# A nanobody against a DUF35 domain-containing protein

The target is a DUF35 domain-containing protein from Halobacteriales. Its binding site spans an N-terminal helix and neighbouring strands and loops.

Target sequence: MSLTHDDWTTALENGDLLGVRCSDCGATYGTPFAVCNDCGGRDLETTELPEEGEIYTETTVQVPPTGFEGPYQVGTVQLDGARVTARLEGDVEIGDRVVFDGAIDESGDIAPVFRAE

Starting nanobody: EVQLLESGGGEVQPGGSLRLSCAASGFTFSTVNMSWYRQAPGKQREWVSVILRNGNTFYAESVKGRFTISRDNAKNTLYLQMSSLRAEDTAVYYCTSKLRISERYLSFVRYWGQGTLVTVKP

A model of the two together, with the target as the first chain:
């Protein structure tokens, strides 16, 4: 049974960070996919992701889109075997330890927030 | 005060069944996701199942097909029906939920119950 984007969003809106793990190769993803990006398998199991990790990438949005306040950081957090795109707080750099600290709802687009430890 | 109180644990034979309950108080039960975790001796606490506020359910692969999570919003109670129990299911089972603490972000603090022990005899 596949984790849908709507279920992922519903979980995140109440502070639960879900992902999927490929049962064929063990690759784990921080958003639902229909097909494993590493091996092409289609048996993706729901799992709860770790809530602590490290910054894998980051960038600063200096001139935000209309309706957003900035500047702000976004990037990818490495959570054990999974990567999650997130809003980043606390002026973080690649390699910094971060913890999951909720979500941000930007006009129907919800994203997890990770904060410097 | 937020309270989560598990009950229904006990000793059971392999292949047996148990139903766990979690009485919740101090928050609006119907607006949150509810989860079960477990911790076997010498192991880290692990996720078992979640029921979302919309009623959709998800399970760890190790319990899928054997455990059923449910909720009764009128009674503020979370349940875990466990069947086909195995020795590896022996653990303290915890009821847990995240509650919102910030108006600026969807920021949450996770609350835990005290746990209820399930022992599956060898």
């Amino acid at each position: 049974m596949s984790l849908t984007h709507d279920d992922w969003t519903t979980a995140l809106e109440n502070g639960d960070l879900l992902g999927v793990r490929c049962s064929d190769c063990g690759a784990t993803y921080g958003t639902p996919f229909a097909v494993c990006n590493d091996c092409g398998g289609r048996d993706l199991e729901t799992t709860e992701l770790p809530e602590e990790g490290e910054i894998y990438t980051e960038t600063t949005v200096q001139v935000p889109p209309t309706g957003f306040e900035g500047p702000y950081q976004v990037g990818t957090v490495q959570l054990d075997g999974a990567r999650v795109t997130a809003r980043l707080e606390g002026d973080v750099e690649i390699g910094d330890r971060v913890v999951f600290d909720g979500a941000i709802d930007e006009s129907g687009d919800i994203a997890p927030v990770f904060r410097a430890e | 005060e937020v309270q989560l109180l598990e009950s229904g644990g006990g000793e059971v034979q392999p292949g047996g069944s148990l139903r766990l309950s979690c009485a919740a108080s101090g928050f609006t039960f119907s607006t949150v996701n509810m989860s079960w975790y477990r911790q076997a001796p010498g192991k880290q606490r692990e996720w078992v199942s979640v029921i979302l506020r919309n009623g959709n359910t998800f399970y760890a692969e190790s319990v899928k097909g054997r455990f059923t999570i449910s909720r009764d919003n009128a009674k503020n109670t979370l349940y875990l029906q466990m069947s086909s129990l195995r020795a590896e299911d022996t653990a303290v089972y915890y009821c847990t939920s995240k509650l919102r603490i910030s108006e600026r972000y969807l920021s949450f603090v996770r609350y835990w119950g005290q746990g209820t022990l399930v022992t599956v005899k060898p």

All structures and outcomes here come from computation, with no affinity measured. Each mutant is compared with the template, the best design so far. Mutations are always in the binder, and numbering runs sequentially along each chain rather than by an antibody scheme.

## CDR3 and CDR2 contacts

Problem: Binder Tyr105 hydrogen-bonds to target Glu89 and rests against Ile104. What does arginine in place of Tyr105 do?

Solution: The predicted effect is positive, and this mutant becomes the template. Arg105 forms salt bridges with target Glu89 and Asp101, while binder Leu106 gains contact with target Ile110. A long cation probably suits this acidic pair.

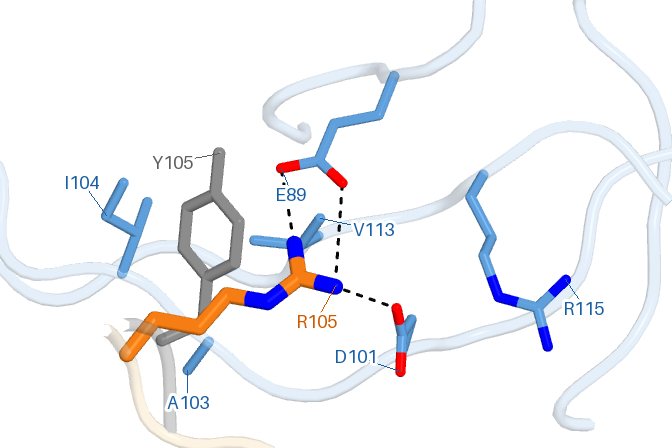
Arginine (orange) in place of Tyr105 (gray), with target residues including Glu89, Asp101 and Ile104 in blue. Dashes in these pictures mark polar contacts in a single prediction; the text goes by what most predictions agree on, which may be fewer bonds.

Problem: Leu52 lies against Asp7, Thr10 and Ala11 of the target helix. How does tyrosine in place of Leu52 fare?

Solution: The mutant is expected to be a far weaker binder and is dropped. No reliable pose emerges, so its contacts are unknown. The ring may be too large to fit against the helix.

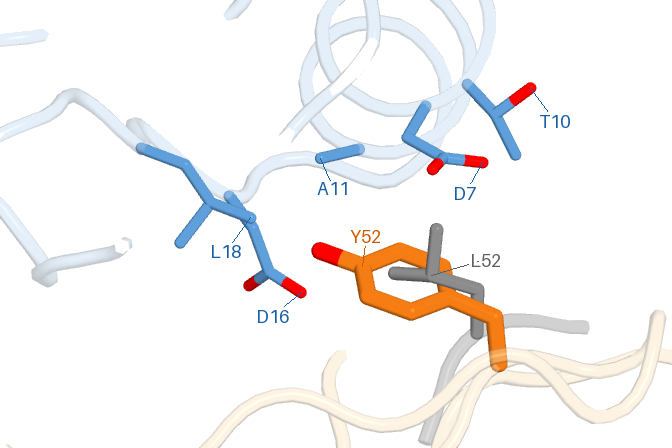
Tyrosine in place of Leu52, near target Asp7, Thr10 and Ala11.

Problem: Val50 only grazes target Asp16. What follows from glutamate in place of Val50?

Solution: The mutation is predicted to be deleterious, so valine stays. Glu50 presses against target Asp16, and binder Asn33 loses its hydrogen bond to the backbone of target Ala11. Added bulk and charge repulsion may both contribute.

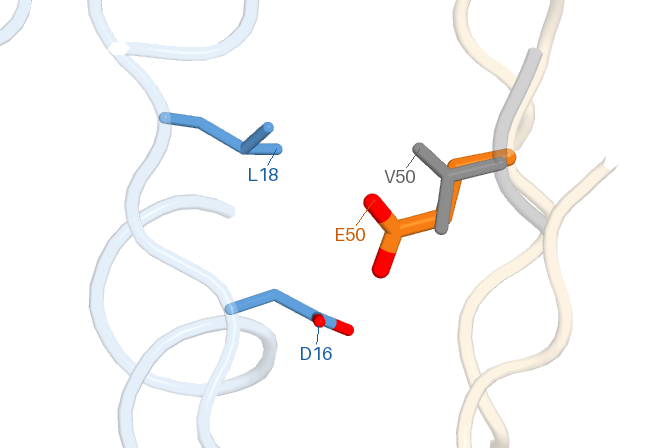
Glutamate in place of Val50, beside target Asp16 and Leu18.

Problem: Arg110 forms salt bridges with target Asp16 and Glu51. What is the effect of asparagine in place of Arg110?

Solution: The predicted effect is negative, and the template stands. Asn110 makes no lasting target contact, so the lost charge pairing plausibly matters, at least in this template.

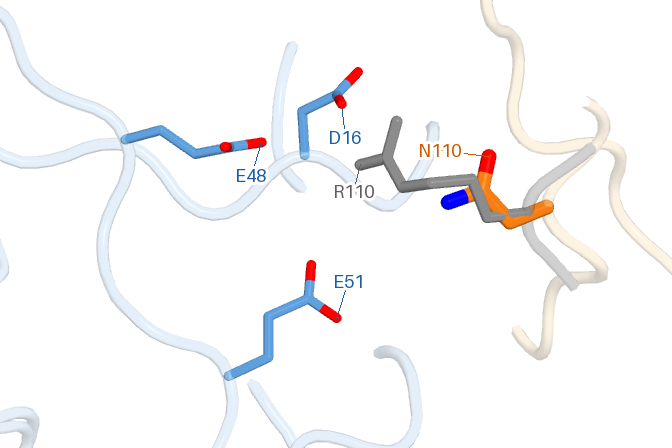
Asparagine in place of Arg110, with target Asp16, Glu48 and Glu51.

## Across the three loops

Problem: Thr31 brushes target Asn14, Asn54 brushes target Asp7 and Thr10, and Ser107 skims target Asp101 and Gly102. What happens with isoleucine in place of Thr31, tyrosine in place of Asn54 and glycine in place of Ser107?

Solution: The combination is predicted to be damaging and is discarded. Tyr54 settles against target Thr10, which binder Arg53 stops touching, while the other two positions remain marginal. No single mutation can be blamed.

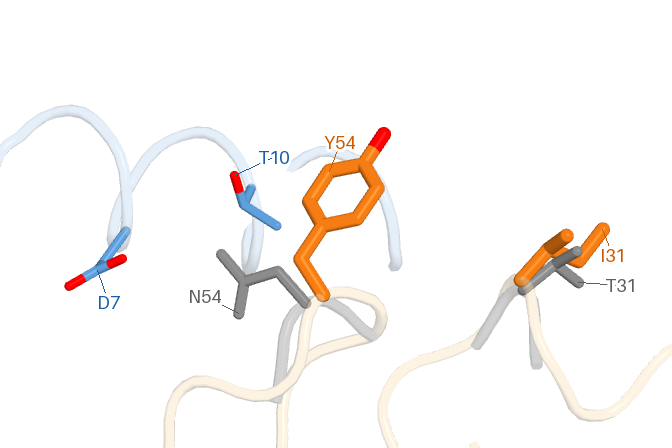
Tyrosine in place of Asn54 and isoleucine in place of Thr31, with target Asp7 and Thr10.

Problem: Asn56 hydrogen-bonds to target Asp7, Glu103 has no steady target partner, and Arg105 pairs with target Glu89 and Asp101. What about arginine in place of Asn56, serine in place of Glu103 and tyrosine in place of Arg105?

Solution: This mutant is expected to be a weaker binder and is not kept. Arg56 forms a salt bridge with target Asp7 and touches Met1, Ser103 stays uninvolved, and Tyr105 merely grazes target Ala103. Losing the Arg105 salt bridges is a likely cause, though the mutations are not separated here.

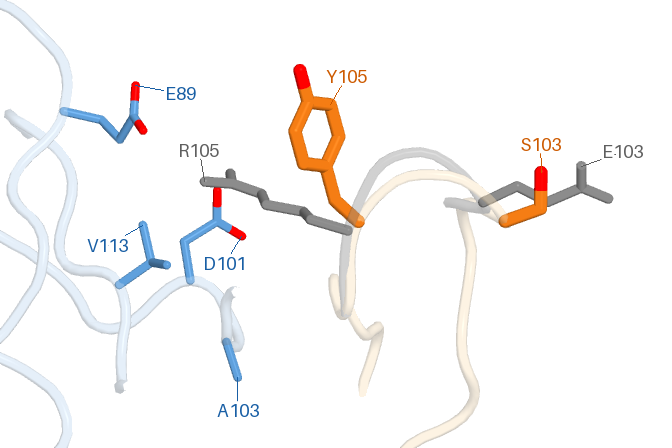
Tyrosine in place of Arg105 and serine in place of Glu103, with target Glu89, Asp101 and Ala103.

Problem: Val109 makes no stable contact with the target. How does glutamate in place of Val109 fare?

Solution: It is predicted to be neutral, and the template is unchanged. Glu109 also finds no partner, suggesting that this position lies outside the interface.

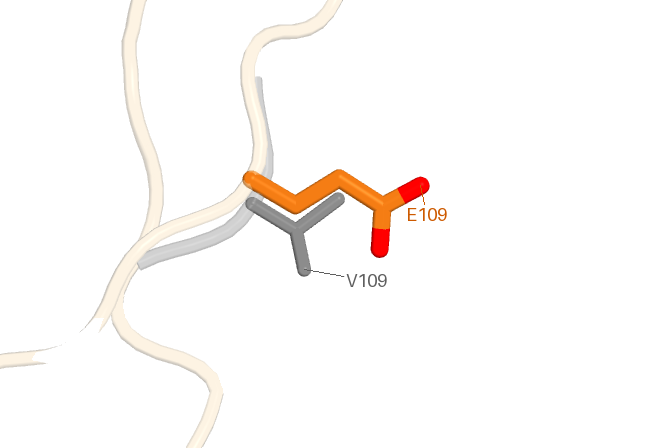
Glutamate in place of Val109, with no target residue close enough to draw.

Problem: Phe29, in CDR1, has no steady target contact. What does isoleucine in place of Phe29 do?

Solution: The mutation is predicted to be beneficial and joins the template. Ile29 does not engage the target either, and binder Arg53 loses its contact with target Thr10. The contacts do not explain the gain.

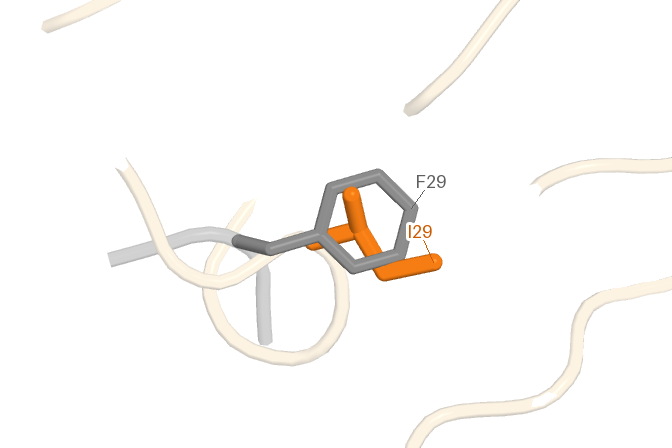
Isoleucine in place of Phe29, with no target residue within drawing range.

Problem: In this template, Arg53 hydrogen-bonds to target Asn14. What follows from threonine in place of Arg53?

Solution: The mutant is expected to be a stronger binder and becomes the template. Thr53 only brushes target Thr10 and Asn14, while binder Phe108 gains contact with target Gly102. A shorter side chain may let the loops settle more comfortably.

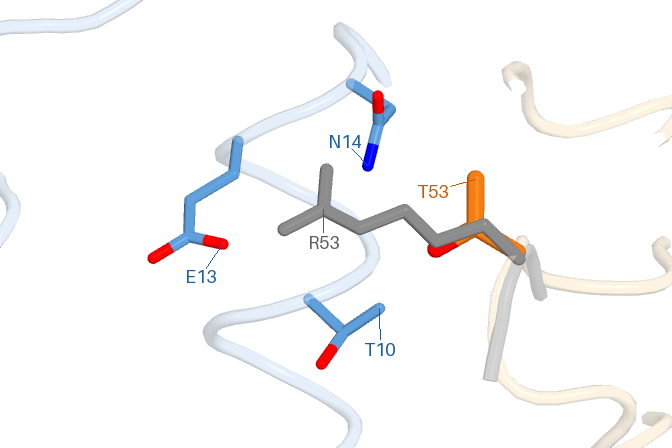
Threonine in place of Arg53, near target Thr10, Glu13 and Asn14.

Problem: Val109 still lacks a steady target partner. What is the effect of arginine in place of Val109?

Solution: It is predicted to be tolerated, without gain, so valine remains. Arg109 makes no lasting contact, and binder Arg105 loses its contact with target Val113. Charge of either sign seems to matter little at position 109.

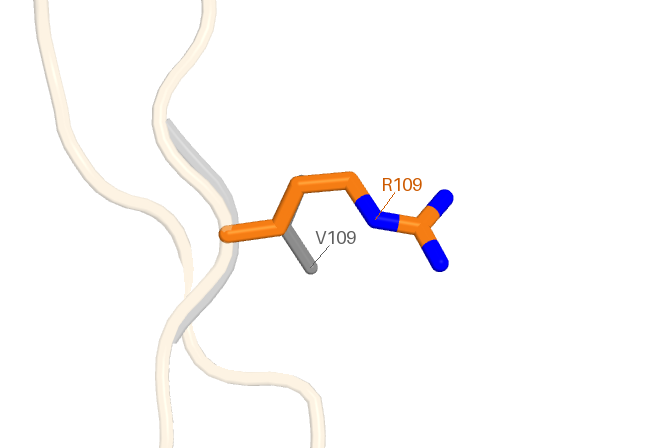
Arginine in place of Val109, with no target residue near enough to show.

## The CDR2 strand and CDR3

Problem: Phe58 lies against target Met1, Leu3, Asp7 and Thr46. Lys98 bonds to the target's Gly15 backbone and Glu51, while Arg105 engages target Glu89, Asp101, Ile104 and Val113. What happens with tyrosine in place of Phe58, arginine in place of Lys98 and tyrosine in place of Arg105?

Solution: The predicted effect is negative, and none is kept. Tyr58 adds a hydrogen bond to target Asp7, and Arg98 adds contact with target Phe100 and a salt bridge with Asp16. Tyr105 retains only target Ile104. Its lost salt bridges may outweigh the additions, although the other two mutations are not tested alone.

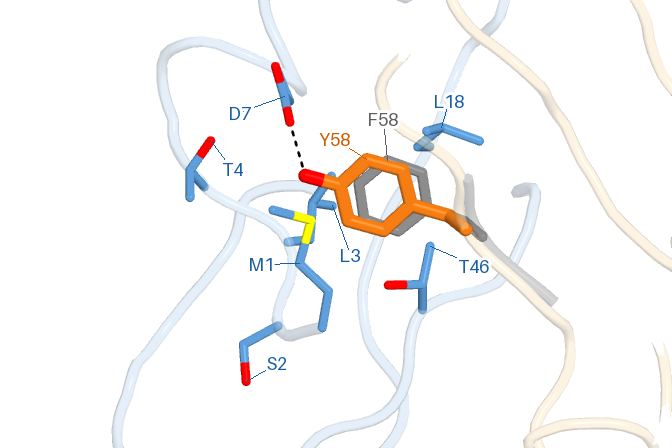
Tyrosine in place of Phe58, among target Met1, Leu3, Asp7 and Thr46.

Problem: Tyr59 skims target Thr46, Arg104 has no steady target contact, and Ser107 grazes target Asp101. What about tryptophan in place of Tyr59, glycine in place of Arg104 and arginine in place of Ser107?

Solution: Together they are predicted to be advantageous, and all three enter the template. Trp59 rests on target Met1, Gly104 makes no lasting contact, and Arg107 forms a salt bridge with target Asp101 despite nearby target Arg115. Both nonpolar contact and charge pairing could help, but the credit cannot be divided.

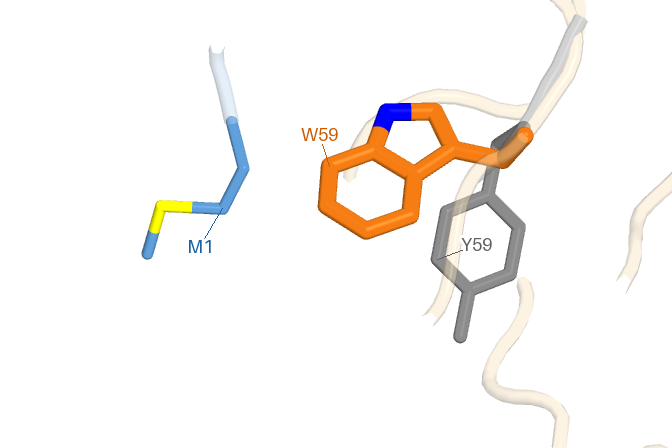
Tryptophan in place of Tyr59, beside target Met1.

Problem: Phe58 now covers target Leu3, Asp7 and Thr46. How does isoleucine in place of Phe58 fare?

Solution: It is predicted to be deleterious, so phenylalanine stays. Ile58 reaches only target Thr46. Binder Glu61 loses its bonds to target Arg21 and Ser23 and sits near the like-charged target Glu45, against which binder Lys64 no longer packs. A broad ring probably spans this patch better and steadies the adjacent framework.

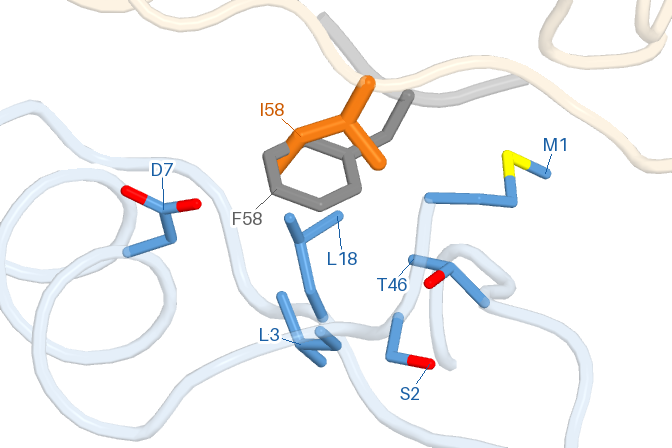
Isoleucine in place of Phe58, with target Leu3, Asp7 and Thr46.

## Around target Asp16 and Asp7

Problem: Val50 makes only glancing contact with target Asp16. What does tyrosine in place of Val50 do?

Solution: The mutant is expected to be a weaker binder and is set aside. Tyr50 hydrogen-bonds to target Asp16 and touches Leu18, and binder Tyr37 packs against target Glu48. However, binder Glu61 loses its bonds to target Arg21 and Ser23 and faces the charge of Glu45. As with glutamate, a larger residue here seems to disturb contacts elsewhere.

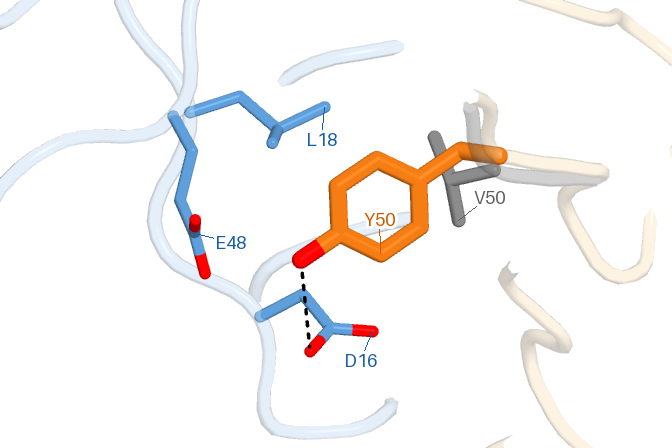
Tyrosine in place of Val50, near target Asp16, Leu18 and Glu48.

Problem: Asn33, in CDR1, hydrogen-bonds to the target's Ala11 backbone and Asp16, and touches Asn14. What follows from histidine in place of Asn33?

Solution: The predicted effect is strongly negative, and asparagine is retained. His33 contacts target Thr10 and Ala11 and hydrogen-bonds to Asn14 and Asp16, but the backbone bond is gone. The ring probably cannot reproduce the close fit of the smaller amide.

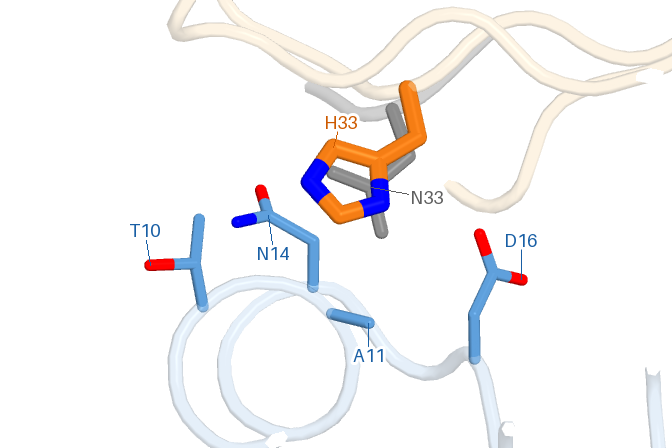
Histidine in place of Asn33, with target Thr10, Ala11, Asn14 and Asp16.

Problem: Arg110 now pairs with target Asp16, Glu48 and Glu51. What is the effect of serine in place of Arg110?

Solution: It is predicted to be neutral, and the template keeps arginine. Ser110 has no steady partner, while binder Tyr37 gains packing against target Glu48. Asparagine also removed the salt bridges, so their loss alone does not explain the differing outcomes. The replacement residue or the changed template may matter.

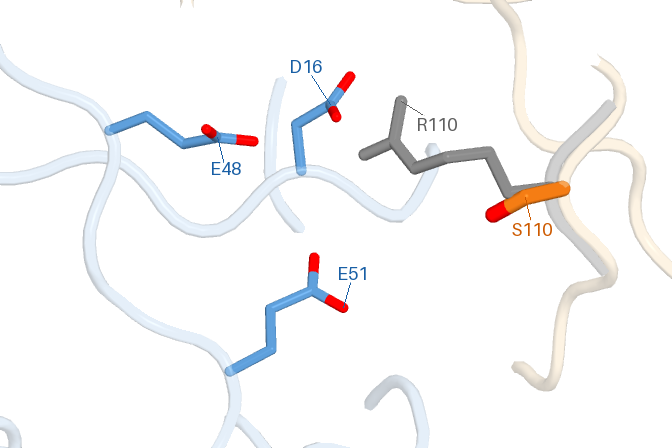
Serine in place of Arg110, with target Asp16, Glu48 and Glu51.

Problem: Asn56 lies against target Asp7 and hydrogen-bonds to it. How does histidine in place of Asn56 fare?

Solution: The mutation is predicted to be tolerated, with no advantage, and is not adopted. His56 preserves both interactions, which probably makes the two residues interchangeable here.

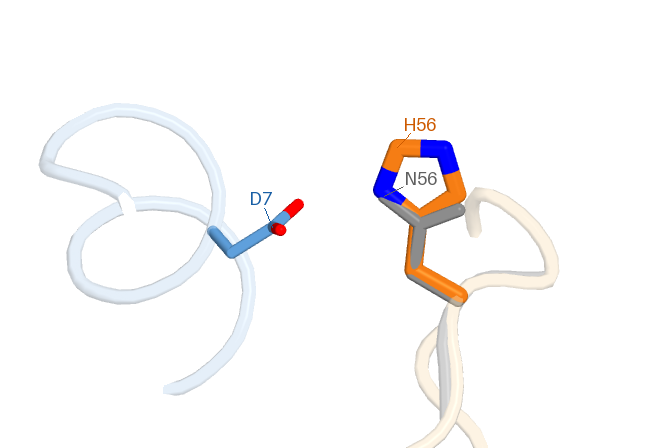
Histidine in place of Asn56, beside target Asp7.

## The whole interface

The best design carries Ile29, Thr53, Trp59, Gly104, Arg105 and Arg107. It is expected to be a far stronger binder than the starting nanobody, and its interface is predicted with confidence.

Final sequence: EVQLLESGGGEVQPGGSLRLSCAASGFTISTVNMSWYRQAPGKQREWVSVILTNGNTFWAESVKGRFTISRDNAKNTLYLQMSSLRAEDTAVYYCTSKLRISEGRLRFVRYWGQGTLVTVKP

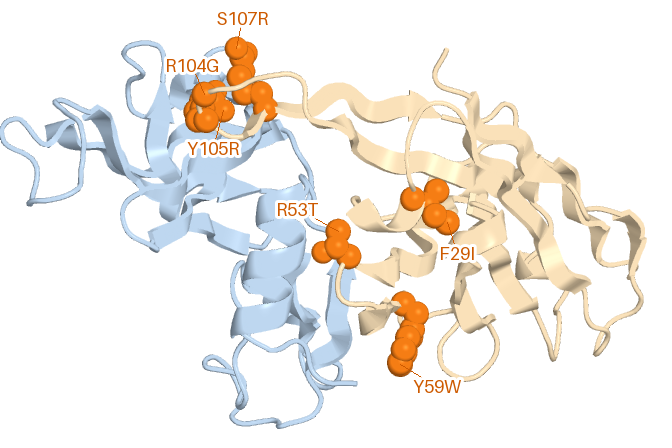
The final complex, with the target pale blue, the binder pale orange and side chains that differ from the start as orange spheres.

Along the target helix and its surroundings, the predictions favor a close fit from the binder: a small amide at 33, leucine at 52, a hydrogen-bonding residue at 56 and an aromatic ring at 58. In CDR3 they favor arginine at 105, facing target Glu89 and Asp101. Binder Trp47, Lys98, Leu106 and Phe108 also supply modelled contacts, though none is tested alone.

Isoleucine at 29 and threonine at 53 are each favored despite little direct contact, whereas Trp59, Gly104 and Arg107 are supported only as a group. Position 109 accepts either charge, and Arg110 can give way to serine in the final template.

The predictions argue against tyrosine at 52, histidine at 33, isoleucine at 58 and larger residues at 50. Overall, they favor positive charge at the target's Glu89 and Asp101 patch, added without crowding the helix or target Asp16.